The target was an ASCH domain-containing protein from Rhodobacterales.

Target sequence: MATLHLPLKGVYFDQIKSGEKVEEYRLATPFWVKRIEGREYDGIELAKGYPPKGDTSRRITRQWRGYRKTTITHPHFGPDPVEVYAIRVNP

Starting antibody Fv, with heavy (HC) and light (LC) chains each numbered sequentially: VH: QVQLVQSGSELKKPGASVKVSCKASGYTFTSYFLHWVRQAPGQGLEWMGWINTNTGKPTYADDFKGRFVFSLDTSVSTAYLQISSLKAEDTAVYYCARGSRLNRDLVYWGQGTLVTVSS VL: DIVMTQSPLSLPVTPGEPASISCKSSQSLYSEYFEVQNLAWYLQKPGQSPQLLIYWASTRFSGVPDRFSGSGSGTDFTLKISRVEAEDVGVYYCKQSYGDWAFGQGTKLEIK

Predicted starting complex, target first:
Amino acid sequence: MATLHLPLKGVYFDQIKSGEKVEEYRLATPFWVKRIEGREYDGIELAKGYPPKGDTSRRITRQWRGYRKTTITHPHFGPDPVEVYAIRVNP
Amino acid sequence: QVQLVQSGSELKKPGASVKVSCKASGYTFTSYFLHWVRQAPGQGLEWMGWINTNTGKPTYADDFKGRFVFSLDTSVSTAYLQISSLKAEDTAVYYCARGSRLNRDLVYWGQGTLVTVSS
Amino acid sequence: DIVMTQSPLSLPVTPGEPASISCKSSQSLYSEYFEVQNLAWYLQKPGQSPQLLIYWASTRFSGVPDRFSGSGSGTDFTLKISRVEAEDVGVYYCKQSYGDWAFGQGTKLEIK
Repeated sequence: MATLHLPLKGVYFDQIKSGEKVEEYRLATPFWVKRIEGREYDGIELAKGYPPKGDTSRRITRQWRGYRKTTITHPHFGPDPVEVYAIRVNP
Repeated sequence: QVQLVQSGSELKKPGASVKVSCKASGYTFTSYFLHWVRQAPGQGLEWMGWINTNTGKPTYADDFKGRFVFSLDTSVSTAYLQISSLKAEDTAVYYCARGSRLNRDLVYWGQGTLVTVSS
Repeated sequence: DIVMTQSPLSLPVTPGEPASISCKSSQSLYSEYFEVQNLAWYLQKPGQSPQLLIYWASTRFSGVPDRFSGSGSGTDFTLKISRVEAEDVGVYYCKQSYGDWAFGQGTKLEIK
């Protein structure tokens, strides 16, 4: 099995690192469907942006605990609901 | 199958009112917002706004705040567009449309309702 | 308000030839959190309701032929038809859903 790679904006990376954020959301784009739908991983590597290979200060790992499909609202989309993958990134 | 079936064409005089209906079938009506889109003759598409079919709360584009009212009758899975104090420039085809949960874009469209306002 | 500007507004084409339509927005349509472009393309064939062709700038909607492709990011977007067919006649609209929704003016594609 492989590692799921999740690049993140700094604020969301920091929230996951602190334990504040327990799920990370992705839209069901063709890219994410291919990588998430029905897949199993050994773990998750979260990155703060796109750090150079070997930069451990901007990378953390988490156990793969699966995902759920759910509907959320988000400020960027207004009040209408959208389907997402909610990937578990903290206990 | 998702379907949106609109009421028939209307011929009105300036100053009158009109109420266009949009009857939905094939899905849970209250789970999806319904949009209204205007197209004047020979012109492009104009987004008028949407209505939250669960709460009944409308949101109007700036140009449609005033004489345009969105409403619902959830018992018959029907949305309504009412236009008061009709003007000649309200002559247009009015579409209802429903978004996709996946991408929010307008996948399902009614057939359109022509409203003609002339003296 | 986000202004959507299409060019050209009229596009006569010879069947079998490619076509290209530009759409520009006055603001970026990119969602940083979800990493998608809030730009879609619609076709309205003569006498018909509009139909969705492309969403998220480059993703073809189900059943849309692969001769249609979308590209672009931020404020600049393009719809391409690799080989125009007679059934492709109609008015093409880009639409943004980043803010209050707005359509472009439309591009009328005609067979010459």

All structures and binding outcomes here were computed rather than measured.

The mutant LC N38Q+T59I+D100L ranked higher than the starting design and was carried forward. In CDR-L1, Asn38 had only grazed target Phe77, whereas the longer Gln38 lay against it and hydrogen-bonded to its backbone. LC Ile59 retained threonine's contact with target Pro30, and LC position 100 made no lasting contact with either side chain. LC Ser31 and Val36 also reached Phe77, suggesting that enclosing this ring helped, although no substitution was isolated.

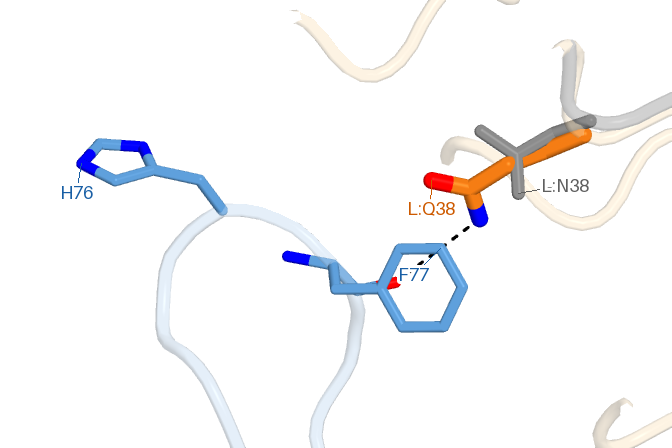
LC N38Q beside target His76 and Phe77, with the old side chain gray, the new one orange and target residues blue, as in all close-ups. The close-ups each come from a single predicted structure, whose polar contacts are dashed; the text follows the consensus of the predictions, so the two can differ.

With LC F34G+W101Y, predicted affinity fell sharply and no reliable binding pose emerged. LC Phe34 had nestled among target Tyr25, Leu27, His74, Phe77 and Val84, a largely hydrophobic surface that glycine has no side chain to cover. LC Trp101 had merely brushed target Asp80, making the lost phenylalanine the likelier cause.

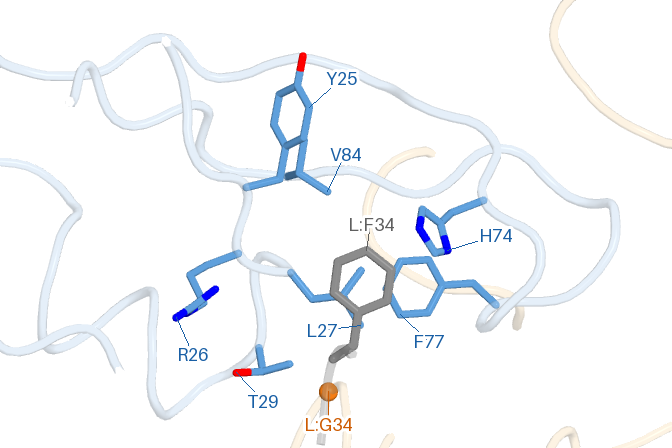
LC F34G near target Tyr25, Leu27, His74, Phe77 and Val84.

HC R101E + LC Y33F was much less likely to bind, by the model, which could not place it with confidence. In CDR-H3, Arg101 had formed a backbone-to-backbone hydrogen bond with target Glu83, so glutamate there may have met charge repulsion. LC Tyr33 had hydrogen-bonded to target Glu24 and the Tyr25 backbone, and phenylalanine lacks its hydroxyl. Either change could have been responsible.

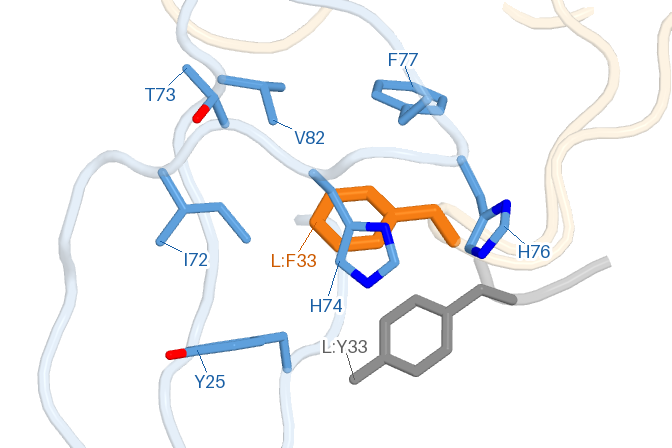
LC Y33F, overlaid on the earlier design's pose, near target Tyr25, His74 and Phe77.

HC F33L + LC S31H+V36F came out far behind in the prediction, without a dependable pose. HC Phe33 had rested on target Pro79, Asp80 and Pro81, and leucine lacks the flat aromatic face that suits proline rings. LC Ser31 and Val36 had both touched target Phe77, where larger replacements might have caused crowding, but the three effects could not be separated.

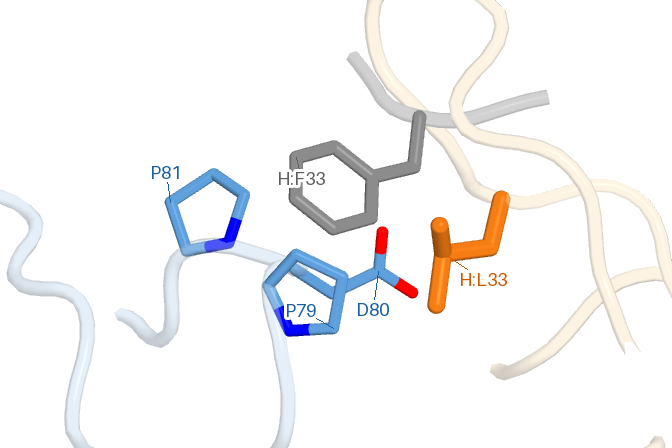
HC F33L beside target Pro79, Asp80 and Pro81.

HC R104F + LC Q38M was predicted to impair binding severely, leaving the pose uncertain. HC Arg104 had formed a salt bridge with target Asp80, and both it and LC Gln38 had hydrogen-bonded to the backbone of target Phe77. Nonpolar side chains can make none of these bonds, suggesting that this loop needed polar partners as well as hydrophobic cover.

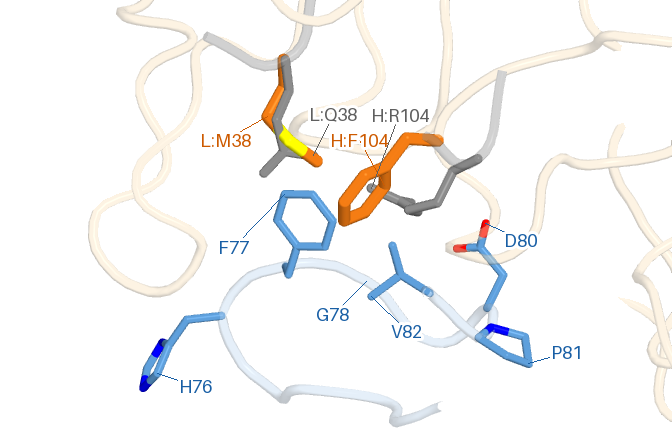
HC R104F + LC Q38M, overlaid on the earlier design's pose, around target Phe77 and Asp80.

LC S31N+F34I+I59G ranked far lower than the best design so far and yielded no convincing complex. Isoleucine kept LC position 34 hydrophobic, but its short, branched shape may not have spanned the surface from target Leu27 to His74. LC Gly59 also removed the side chain that had met target Pro30, while Asn31 altered a neighbor of target Phe77.

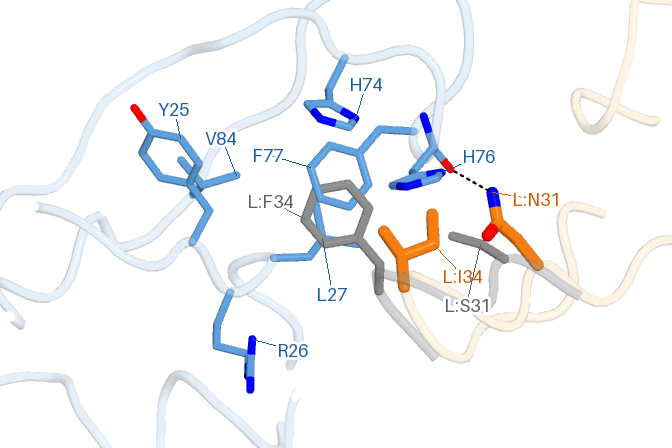
LC S31N+F34I near target Leu27, His74, His76 and Phe77.

Predicted affinity dropped steeply for HC W50F + LC F34M, whose pose was unresolved. In CDR-H2, Trp50 had covered target Pro79 and Asp80 with a broader ring than phenylalanine offers. LC Met34 replaced a rigid ring with a flexible chain, so hydrophobicity alone may have been insufficient there, although the HC substitution could also explain the result.

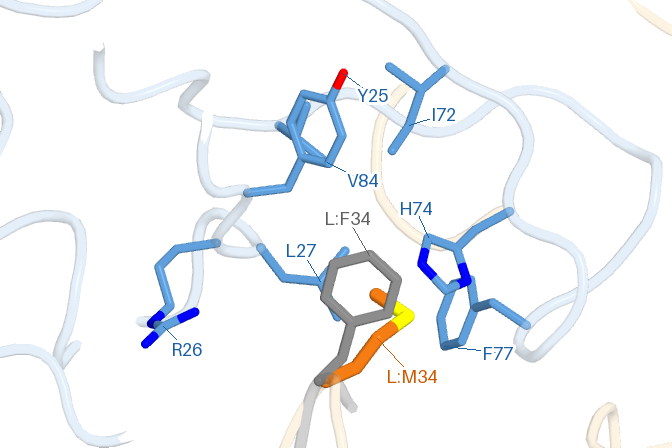
LC F34M, overlaid on the earlier design's pose, among target Leu27, His74, Phe77 and Val84.

LC S31H+W56F came out ahead in the prediction and became the best design so far. Whereas LC Ser31 had touched only target Phe77, histidine also met His74 and His76 and hydrogen-bonded to the Pro75 backbone. In CDR-L2, Phe56 preserved tryptophan's contacts with target Leu27 and Thr29 and added Phe77. The hydrogen bond from LC Gln38 moved to the target His76 backbone. Fuller coverage of this loop plausibly explained the gain, and the earlier setback involving S31H now seemed more attributable to its accompanying substitutions.

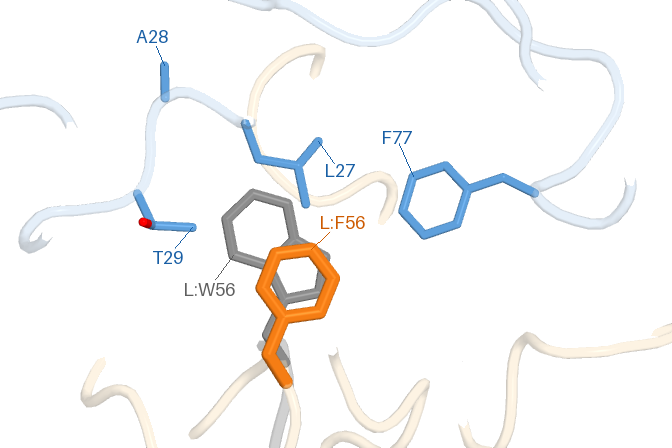
LC W56F beside target Leu27, Ala28, Thr29 and Phe77.

HC G99N+R101Q was more likely to bind, by the model, and was adopted in turn. HC Asn99 just reached target Asp80, where glycine had made no persistent contact. HC Gln101 kept the backbone bond to target Glu83 and the contact with Pro81, but gave up arginine's packing against Thr71, Val82 and Glu83. These contacts did not explain the improvement, although they indicated that position 101 needed no positive charge.

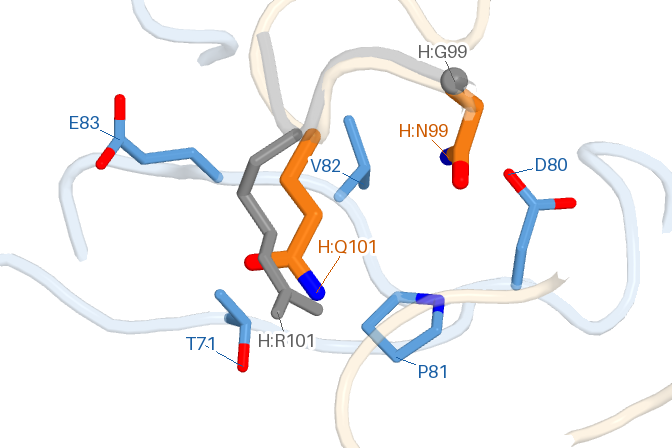
HC G99N+R101Q near target Thr71, Asp80, Pro81 and Glu83.

For LC H31N+Q38N, predicted affinity fell. LC Asn31 still touched target Phe77 and hydrogen-bonded to the His76 backbone, but lost histidine's packing on His76 and its bond to Pro75. The shortened LC Asn38 scarcely reached Phe77. LC Tyr33 also lost its hydrogen bonds to target Glu24 and Tyr25, suggesting that the smaller side chains loosened CDR-L1 beyond the substituted positions.

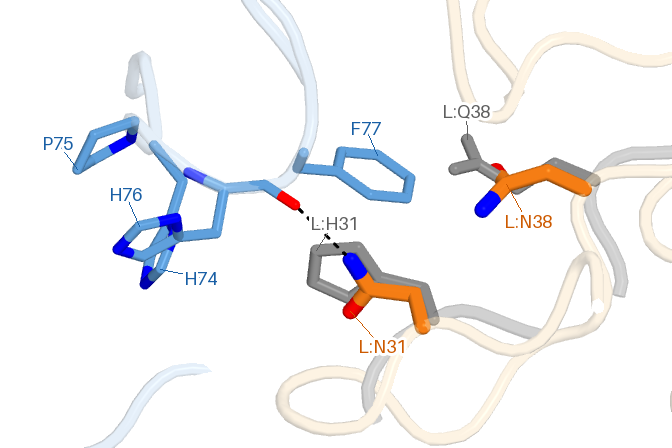
LC H31N+Q38N alongside target His74, Pro75, His76 and Phe77.

LC H31R+Y33N ranked much lower, with no trustworthy pose. LC Tyr33 had lain against target Tyr12, Glu24, Tyr25 and His74, and asparagine was probably too short to reproduce either that packing or its hydrogen bonds. LC Arg31 simultaneously removed the compact ring that had fitted against target His76 and Phe77.

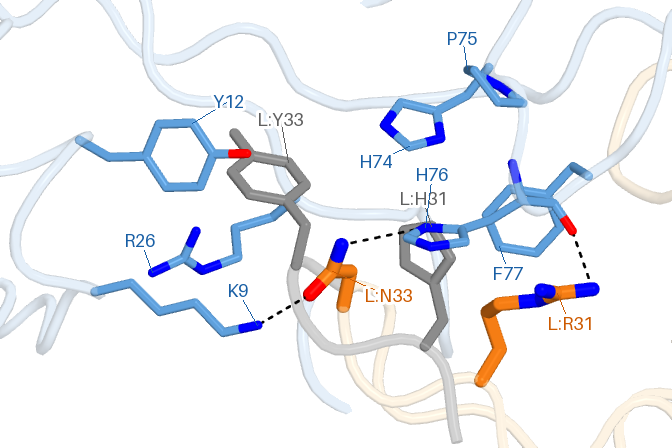
LC H31R+Y33N near target Tyr12, His74, His76 and Phe77.

HC R104Y + LC V36W was predicted to impair binding greatly and could not be positioned reliably. Tyrosine can donate a hydrogen bond but cannot replace the charge pairing of HC Arg104 with target Asp80. LC Val36 had sat against target Leu27 and Phe77, where tryptophan, like phenylalanine before it, may have been too bulky.

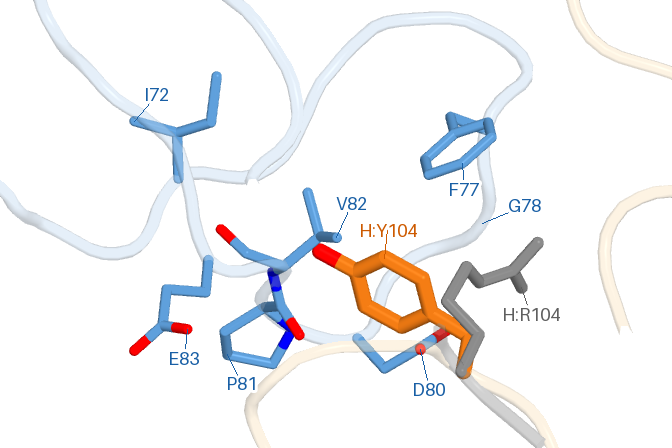
HC R104Y, overlaid on the earlier design's pose, near target Phe77, Asp80 and Val82.

HC F33A+R104D + LC F34R fell far behind in the prediction and lacked a credible pose. HC Ala33 removed the ring over target Pro79, HC Asp104 put a like charge where arginine had paired with target Asp80, and LC Arg34 introduced charge at the patch around target Leu27 and Val84. Any of these might have sufficed.

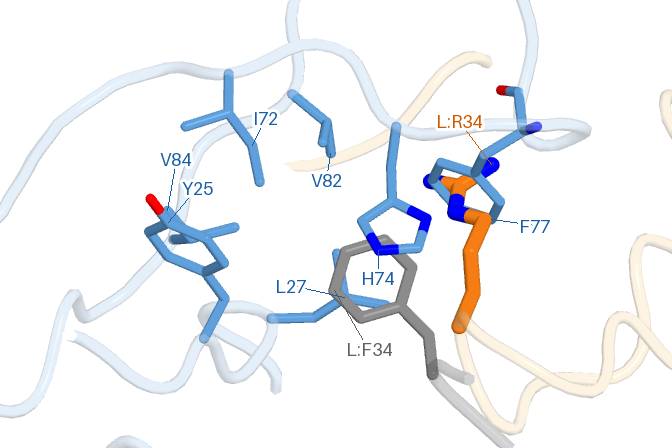
LC F34R, overlaid on the earlier design's pose, among target Leu27, His74, Phe77 and Val84.

By the model, HC R104Y + LC E35L was far less likely to bind, again with no settled pose. Because LC Glu35 had only skimmed target Tyr50, this mutant pointed more directly to the loss of HC Arg104 and its salt bridge with target Asp80.

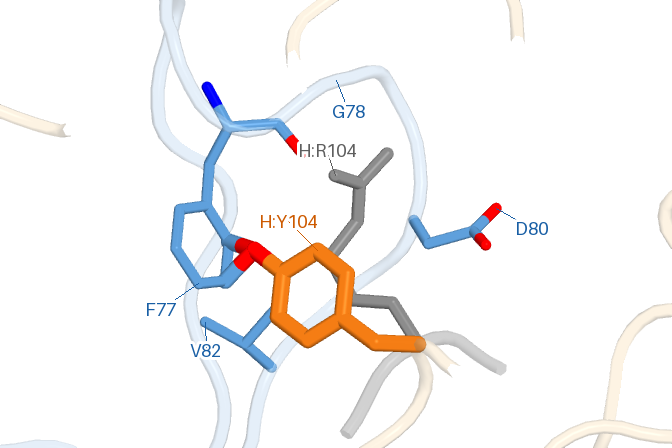
HC R104Y beside target Phe77, Gly78, Asp80 and Val82.

HC Q101R + LC E32D ranked about level with the best design so far and was not retained. Restored HC Arg101 touched target Thr71 instead of Pro81 and kept the backbone bond to Glu83, while HC Asn99 gained a hydrogen bond to target Asp80. LC Asp32, like glutamate, hardly touched target Lys9. The tie hinted that G99N, rather than R101Q, had supplied the earlier gain.

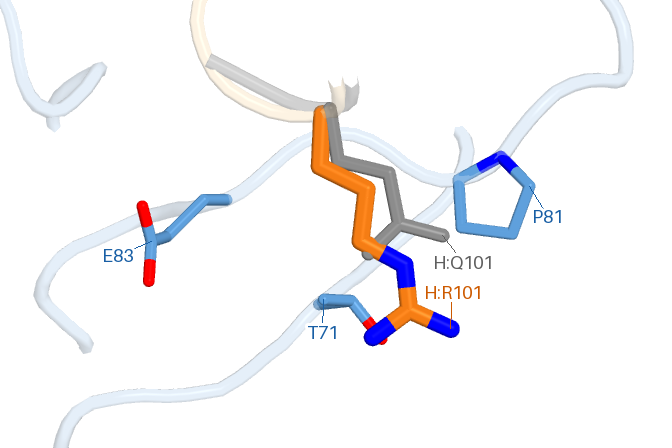
HC Q101R near target Thr71, Pro81 and Glu83.

The best design overall carried HC G99N+R101Q and LC S31H+N38Q+W56F+T59I+D100L. It ranked far higher than the starting design, and its interface was predicted with confidence.

Final sequence: VH: QVQLVQSGSELKKPGASVKVSCKASGYTFTSYFLHWVRQAPGQGLEWMGWINTNTGKPTYADDFKGRFVFSLDTSVSTAYLQISSLKAEDTAVYYCARNSQLNRDLVYWGQGTLVTVSS VL: DIVMTQSPLSLPVTPGEPASISCKSSQSLYHEYFEVQQLAWYLQKPGQSPQLLIYFASIRFSGVPDRFSGSGSGTDFTLKISRVEAEDVGVYYCKQSYGLWAFGQGTKLEIK

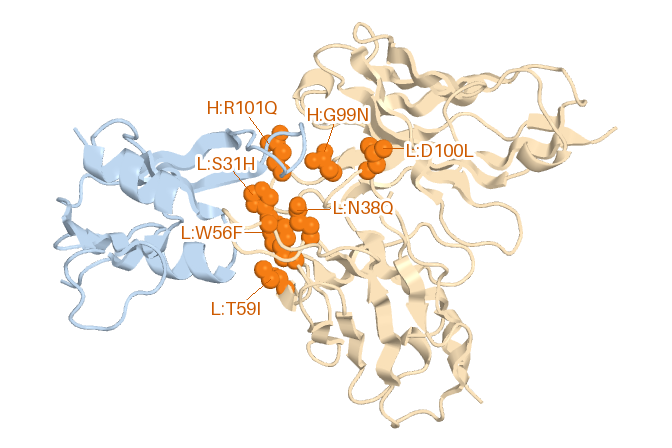
The final complex, with the target pale blue, the binder pale orange and side chains differing from the start as orange spheres.

The predictions favored a binder that surrounded the target loop from His74 to Pro81, especially Phe77, although combined substitutions left individual preferences inferred. On the LC, this meant phenylalanine at 34 and 56, compact valine at 36, and histidine at 31 and glutamine at 38 to reach the loop. LC Tyr33 supplied a ring and hydroxyl toward target Glu24 and Tyr25, and Ile59 covered target Thr29 and Pro30. On the HC, the predictions favored aromatic Phe33 and Trp50 over target Pro79, and Arg104 paired with target Asp80, with Asn99 nearby. HC position 101 accepted glutamine or arginine, both preserving the backbone bond to target Glu83. They disfavored designs that replaced HC Arg104, LC Tyr33 or LC Phe34, shrank HC Phe33 or Trp50, enlarged LC Val36, shortened LC His31 and Gln38 together, or placed acidic side chains opposite target Asp80 or Glu83.